User: The target is a transposase family protein from Ligilactobacillus hayakitensis, possibly a single domain of it, and the binder is an 87-residue minibinder.

Target sequence: MSNNIKYITGIKDNHIVLDKSKDKFSEFVDFTVLNCVQNFNSPKRCPNCGFNMIKNGKTPQVLILCPKMAAKPLYMGIRKQKFICKNCHSTRVFPILGVEEHCSISNYVKQQIVVNFKRTTSMKDTAFEYSVSSNTVQRCLESTEDTLNRVKKSLPNAIA

Starting binder: NFFAFLMFLLIDIKETQTSLEDMERRMEEILDMLARFAAEEEERIRRSGGSREELEELARESMKFLSMFFDVMEEFEEREEEEEEEQ

Computed backbone of the complex, before any changes:
């Protein structure tokens, strides 16, 4: 039940919940933000030294582009959980499933962009439909091609 | 009118005792219906030379419904917690 956010955002990460310290939506002239936080119930281990990590506050809000809802771009405004290692004192922030590190567009939206472009073959129309720039559409297409090329190179006797 | 239909479905879920799995499925179907309607309506407005004001109204109505959708979801979670405490 608490994970119905995934059906609005297209981001299937069970650690994402509504930010109860804010209104559910923040409305801006050109876009809407769904206010969320990353919540972990399990201990995390430090990847550097293997000791348990403890919660250390949350990041500032980061906006992740989601599928458009009702004629305005929709972003998930997410505050990620910060952790600190009890032993080495290094800090960590864990990624969101379906969103690559340092990326403001969900993998779901990237897939939809590629599918829509293959169907329409229009860079401009695709960019408009998903509320992104033509450069973003191009990057999504190039990223998909790079992935396919890496898979093809790793297959014996691949048909290229 | 279409939002009134979605509200009826949402209220029906709230008042019907059904499994958690069925409730989640019906909630997902409602969100899918909203998404399809909003996309089709946006396209209709843009094709007819529709104003920014028409698009903003569509957005406002959709966000109003989503806010109520989340309110129903939270109310259901509160009912489950209350029932467990009373058991």
């Amino acid at each position: 039940m608490s994970n119905n956010i995934k059906y609005i955002t297209g981001i299937k990460d069970n650690h994402i919940v509504l930010d109860k310290s804010k209104d559910k939506f923040s409305e801006f002239v050109d876009f809407t933000v769904l206010n969320c936080v990353q919540n972990f119930n399990s201990p995390k281990r430090c990847p550097n030294c293997g000791f348990n990590m403890i919660k250390n506050g949350k990041t500032p809000q980061v906006l992740i582009l989601c599928p458009k809802m009702a004629a305005k771009p929709l972003y998930m405004g997410i505050r990620k959980q910060k952790f600190i290692c009890k032993n080495c004192h290094s800090t960590r922030v864990f990624p969101i499933l379906g969103v690559e590190e340092h990326c403001s567009i969900s993998n779901y939206v990237k897939q939809q962009i590629v599918v829509n472009f293959k169907r329409t073959t229009s860079m401009k129309d695709t960019a408009f439909e998903y509320s992104v720039s033509s450069n973003t559409v191009q990057r999504c297409l190039e990223s998909t091609e790079d992935t396919l090329n890496r898979v093809k190179k790793s297959l014996p006797n691949a048909i290229a | 009118n279409f939002f009134a239909f979605l509200m009826f479905l949402l209220i029906d879920i709230k008042e019907t005792q059904t499994s958690l799995e069925d409730m989640e499925r019906r909630m997902e179907e409602i969100l899918d219906m909203l998404a399809r309607f909003a996309a089709e309506e946006e396209e209709r407005i843009r094709r007819s030379g529709g104003s920014r004001e028409e698009l903003e109204e569509l957005a406002r109505e959709s966000m109003k419904f989503l806010s109520m959708f989340f309110d129903v979801m939270e109310e259901f979670e509160e009912r489950e917690e209350e029932e467990e405490e009373e058991q």

What does the site look like?

Reply: It combines hydrophobic target residues, including I5, Y7, I8, F25 and M69, with lysines such as K6, K20, K24 and K68, spread over helices, strands and loops. All structures and binding outcomes here are computed, not measured. Each variant is compared with the parent, the best design so far, beginning with the starting binder, which the model cannot place confidently.

User: What do E28->Y and E42->V, both in binder helix 2, do?

Reply: The variant ranks lower. Two acidic side chains give way to an aromatic and a branched hydrophobic one, but neither design docks reliably, so contacts cannot explain the drop.

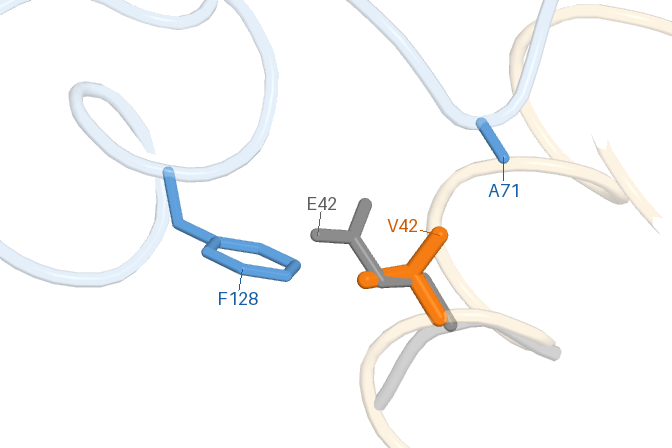
E42->V near target A71 and F128, with the old binder laid onto the new pose, the old side chain gray, the new one orange and target residues blue. Dashes in these pictures mark polar contacts in a single prediction; the description keeps to bonds found in a majority of the models.

User: How about L31->A in helix 2 with F70->W in helix 3?

Reply: By the model, this pair is less likely to bind. One hydrophobic side chain shrinks and another grows. With placement still uncertain, neither can be singled out.

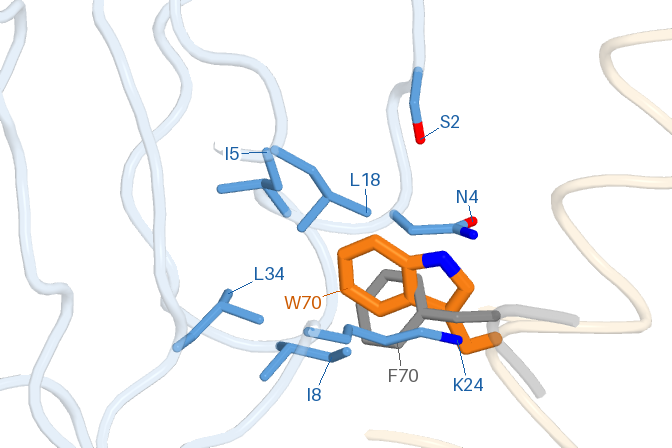
F70->W with target S2, N4, I5, I8, L18, K24 and L34.

User: And R52->Q with E74->D, both in helix 3?

Reply: The ranking hardly moves. Removing a positive charge and shortening an acid leaves the binder without a dependable pose, so the starting design remains the parent.

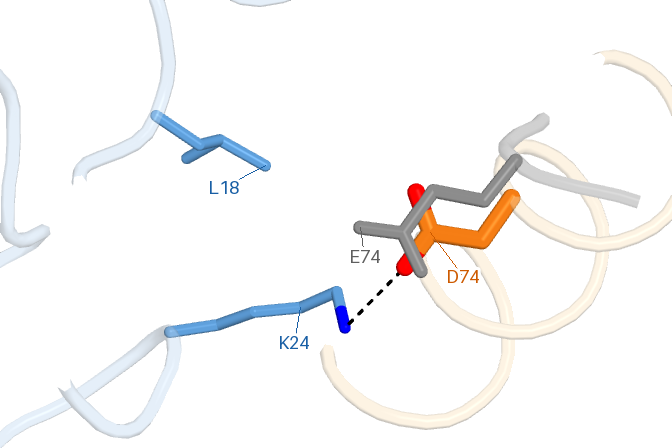
E74->D beside target L18 and K24.

User: What about L31->M and E42->P?

Reply: They rank lower. Proline tends to disrupt helices and may do so in helix 2, though there is no trustworthy interface to check that against.

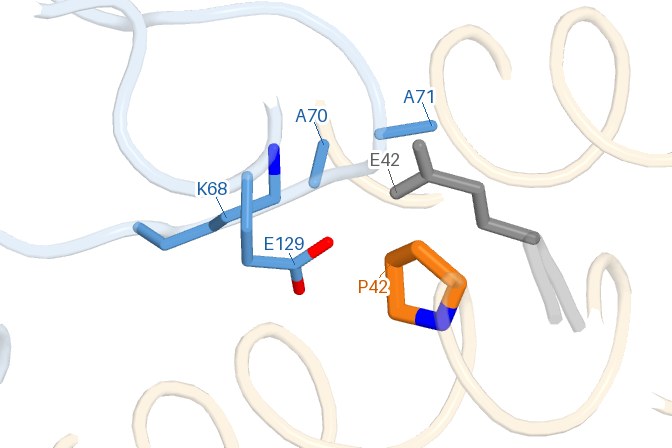
E42->P near target K68, A70, A71 and E129.

User: What happens with L9->K in helix 1 and M63->V in helix 3?

Reply: This variant ranks higher and becomes the parent. The binder now settles into a defined pose, with its V63 against target F25 and E27, while its K9 makes no consistent contact. Compact valine may fit that surface better than methionine, or lysine may help indirectly by making helix 1 less greasy. The pair does not separate these possibilities.

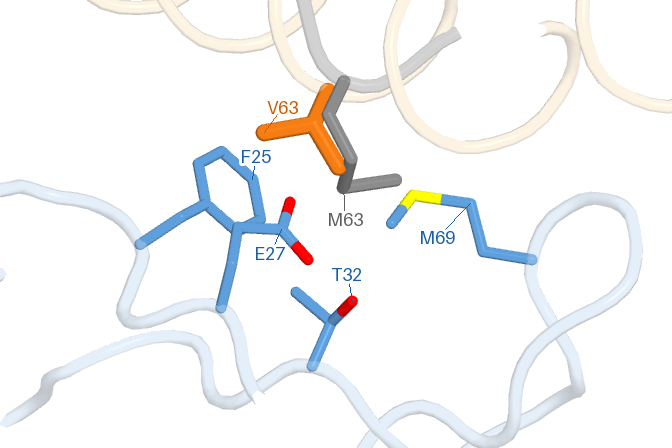
M63->V with target F25, E27, T32 and M69.

User: What does E42->L do alone?

Reply: It is predicted to destabilize the complex severely. In the parent, binder E42 forms a salt bridge with target K68 and rests against A71. Leucine cannot pair with lysine, and the reliable pose is lost. Since this is the only change, it suggests that the acid helps anchor helix 2.

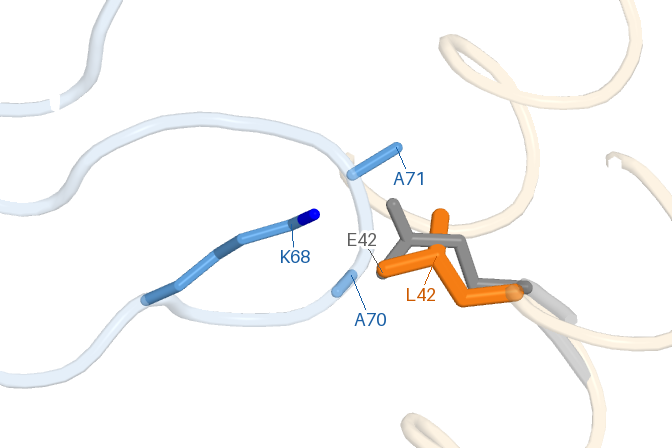
E42->L near target K68, A70 and A71, with the variant laid onto the earlier design's pose.

User: And L31->D with E74->K?

Reply: The variant ranks far lower and no longer docks convincingly. Binder L31 lies against target Y7 and I8 in the parent, a hydrophobic setting where aspartate would be costly to bury. Binder E74 only grazes target L18 and K24, but a lysine there could be repelled by K24. Either change may be responsible.

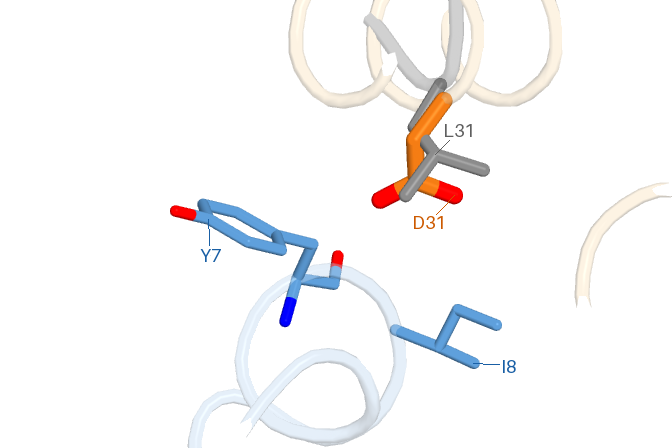
L31->D beside target Y7 and I8, with the variant laid onto the earlier design's pose.

User: How does E77->L, in helix 3, fare?

Reply: It ties, roughly, with the parent, which stays. Binder E77 touches target M1, whereas leucine finds no lasting partner. That contact with the tip of the target chain seems to matter little.

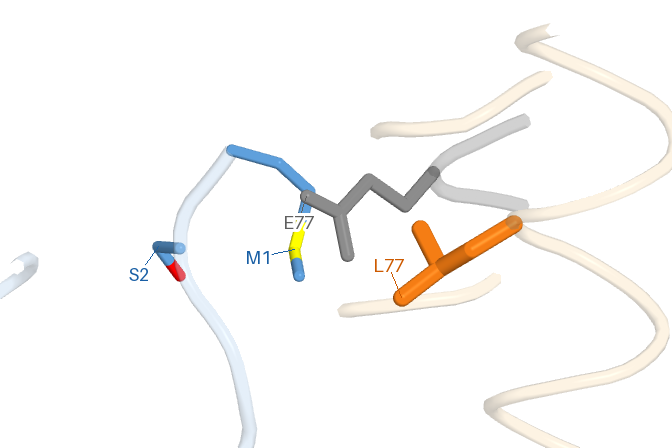
E77->L near target M1 and S2.

User: What about D71->N and E74->R, in the same helix?

Reply: Binding is less likely, by the model, and the pose becomes uncertain. Neutral asparagine cannot keep the salt bridge from binder D71 to target K24, and arginine at binder position 74 brings positive charge near that same lysine. Both plausibly weaken the charge match.

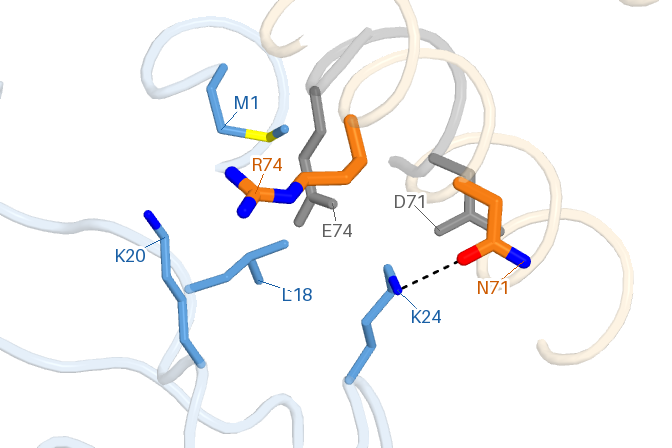
E74->R and D71->N with target M1, L18, K20 and K24.

User: And E42->R together with S67->N in helix 3?

Reply: The ranking falls sharply, and the model cannot place the binder with confidence. Arginine puts a like charge where binder E42 pairs with target K68. Binder S67 only brushes target K24 and F25, and asparagine's share of the loss is unknown.

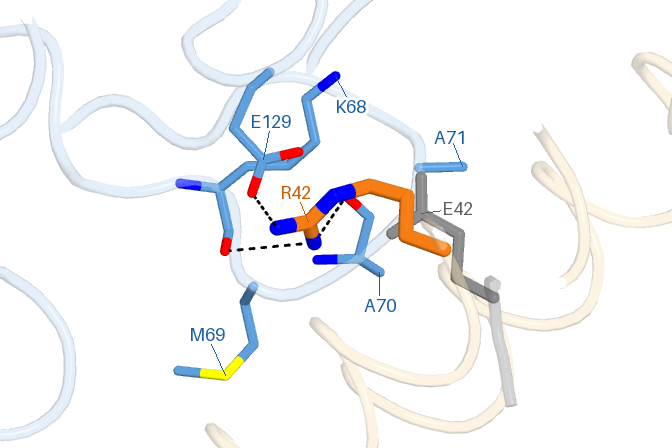
E42->R near target K68, M69, A70, A71 and E129.

User: What does F70->L do?

Reply: It is predicted to stabilize the complex greatly, and this variant becomes the parent. Binder F70 sits among target N4, I5, I8, L18, K24, F25 and L34. Leucine keeps most of these neighbors but lets go of I5 and L34. Meanwhile, binder E24 gains a salt bridge to target K6 and a hydrogen bond to Y7, and binder M23 reaches target M1. The smaller side chain probably lets the binder seat better while still covering the hydrophobic patch.

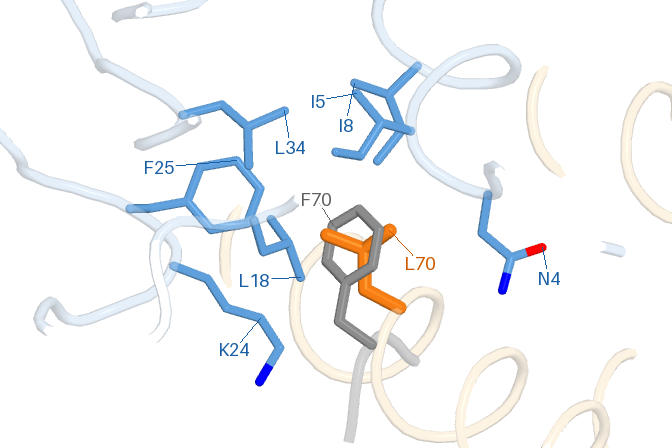
F70->L among target N4, I5, I8, L18, K24, F25 and L34.

User: How about E24->D, in helix 2?

Reply: The rank is essentially unchanged, so the parent stays. Aspartate keeps the salt bridge to target K6 and both the hydrogen bond and the packing with Y7. Binder M23 leaves target M1, and binder M73 trades its backbone hydrogen bond with target N4 for contact with Y7. Either length of acid appears to serve.

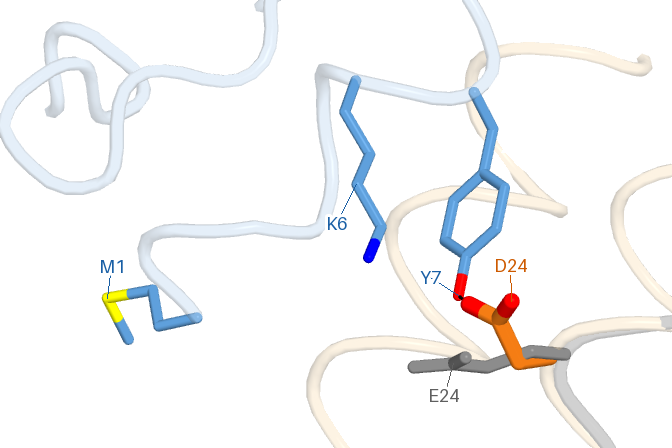
E24->D with target M1, K6 and Y7.

User: And E24->Q with A59->G in helix 3?

Reply: This combination ranks lower. Binder Q24 still hydrogen-bonds to target Y7, but loses the packing against it and the salt bridge to K6. Binder A59 rests on target K72, whereas glycine merely skims A70, and binder M27 also loses target Y7. The missing charge could explain the drop, as could glycine's poor support for a helix.

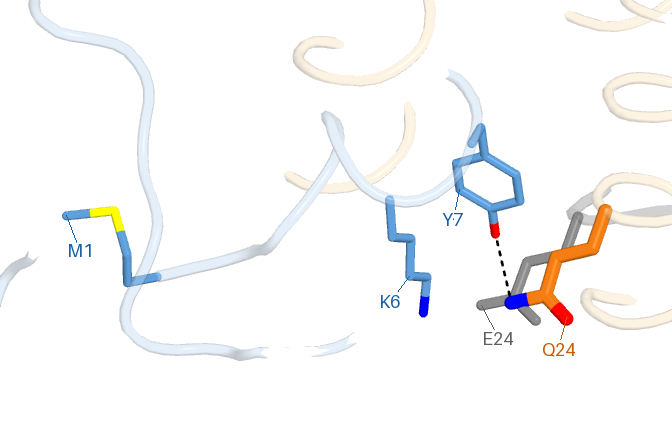
E24->Q with target M1, K6 and Y7.

User: What comes of M27->L and E42->K, both in helix 2?

Reply: The model finds them less likely to bind. Binder M27 contacts target M1 and Y7, while leucine holds neither. Binder K42 gives up the K68 salt bridge, but lies against target A71 and F128 and hydrogen-bonds to their backbones and to S131. Binder R46 also pairs with target D125. These new contacts apparently fail to repay the losses around K68 and Y7.

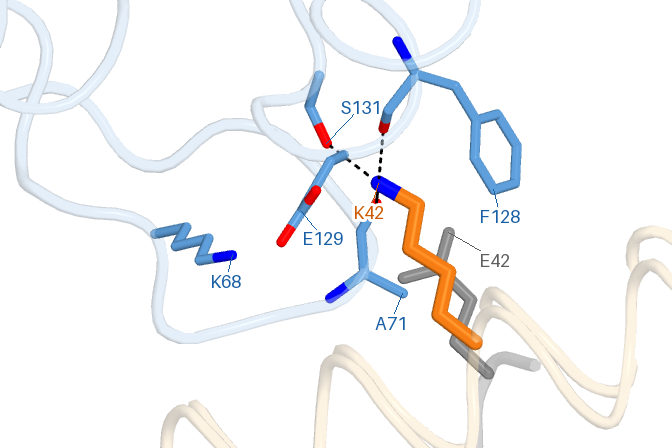
E42->K with target K68, A71, F128, E129 and S131.

User: What about E77->Q?

Reply: It ranks about level with the parent and is not kept. Glutamine retains the contact with target M1 and adds a hydrogen bond to N4. Among other shifts, binder E24 loses its salt bridge to target K6, so that bridge may be dispensable when offset elsewhere. As with leucine, position 77 tolerates losing its charge.

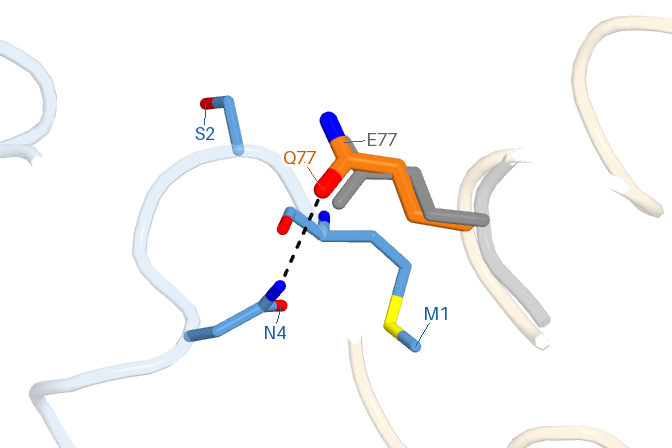
E77->Q near target M1, S2 and N4.

User: And A59->N with M73->T, both in helix 3?

Reply: The variant ranks higher and takes over as parent. Binder N59 keeps alanine's contact with target K72 and adds hydrogen bonds to that residue's backbone and to target E27. Binder T73 touches and hydrogen-bonds to target N4, where methionine's bond involves the backbone. Binder L66 gains target M69, while binder V63 loses target E27 and T32. Small polar side chains seem to suit these polar partners, though neither change is tested alone.

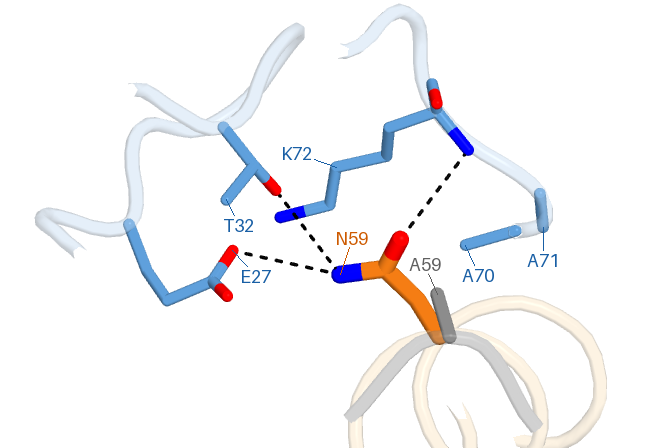
A59->N with target E27, T32, A70, A71 and K72.

User: What do L34->Y in helix 2 and L58->Y in helix 3 do?

Reply: They are predicted to destabilize the complex strongly. Binder Y34 keeps leucine's contact with target M69 and adds a hydrogen bond to its backbone, while binder Y58 spreads from target A71 onto A70. However, binder E24 and M27 stop packing against target Y7, and binder L31 leaves I8. The bulky rings may lever helix 2 away from that patch, a cost the local gains do not cover.

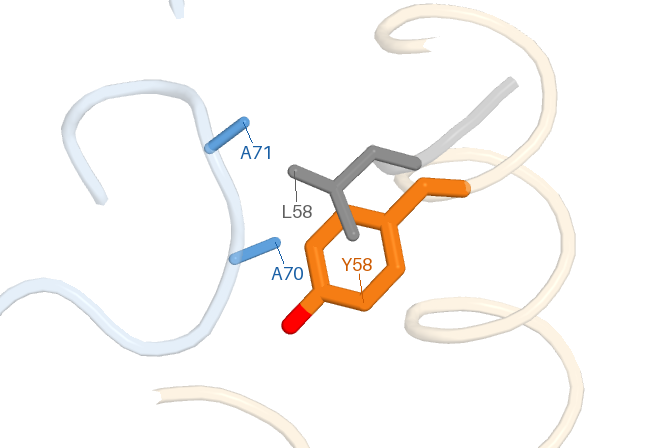
L58->Y beside target A70 and A71.

User: Which design is best overall?

Reply: The one carrying L9->K, A59->N, M63->V, F70->L and M73->T. It ranks far above the start and has a confidently predicted interface.

Final binder: NFFAFLMFKLIDIKETQTSLEDMERRMEEILDMLARFAAEEEERIRRSGGSREELEELNRESVKFLSMFLDVTEEFEEREEEEEEEQ

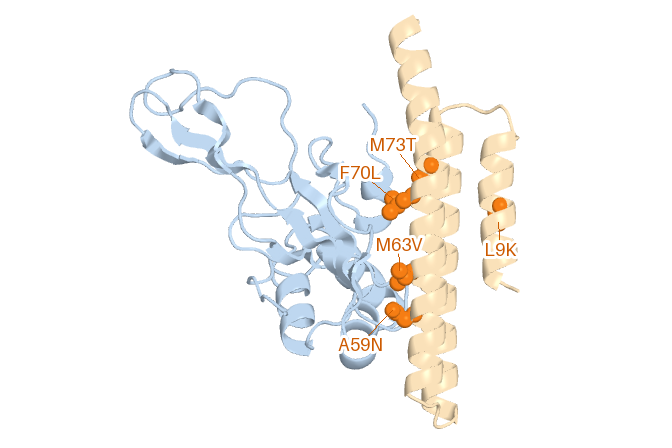
The whole final complex, with the target pale blue, the binder pale orange and side chains that differ from the start as orange spheres.

User: What does this target want from a binder?

Reply: The predictions favor a hydrophobic face across helices 2 and 3. Binder M27, L31 and F69 cover target Y7, binder V63 and L66 meet target F25, and binder L70 sits among target I5, I8 and F25. Leucine over phenylalanine at position 70 is the clearest single gain. Binder L34, A38, L58 and S62 follow the target loop from M69 to A71.

Around that face, the model favors acids opposite the target's lysines: binder E42 with K68, D71 with K24, E74 with K20, and glutamate or aspartate at 24 with K6. E42 has the strongest support, since every variant replacing it ranks lower. Small hydrogen-bonding side chains suit binder positions 59 and 73, facing target E27 and N4 respectively, while position 77 is permissive.

The predictions argue against losing the acid at 42 and, on evidence from paired changes only, against aspartate at 31, positive charge at 74, and tyrosines at 34 and 58. Added contacts do not ensure a higher rank, particularly when packing on target Y7 and I8 is lost.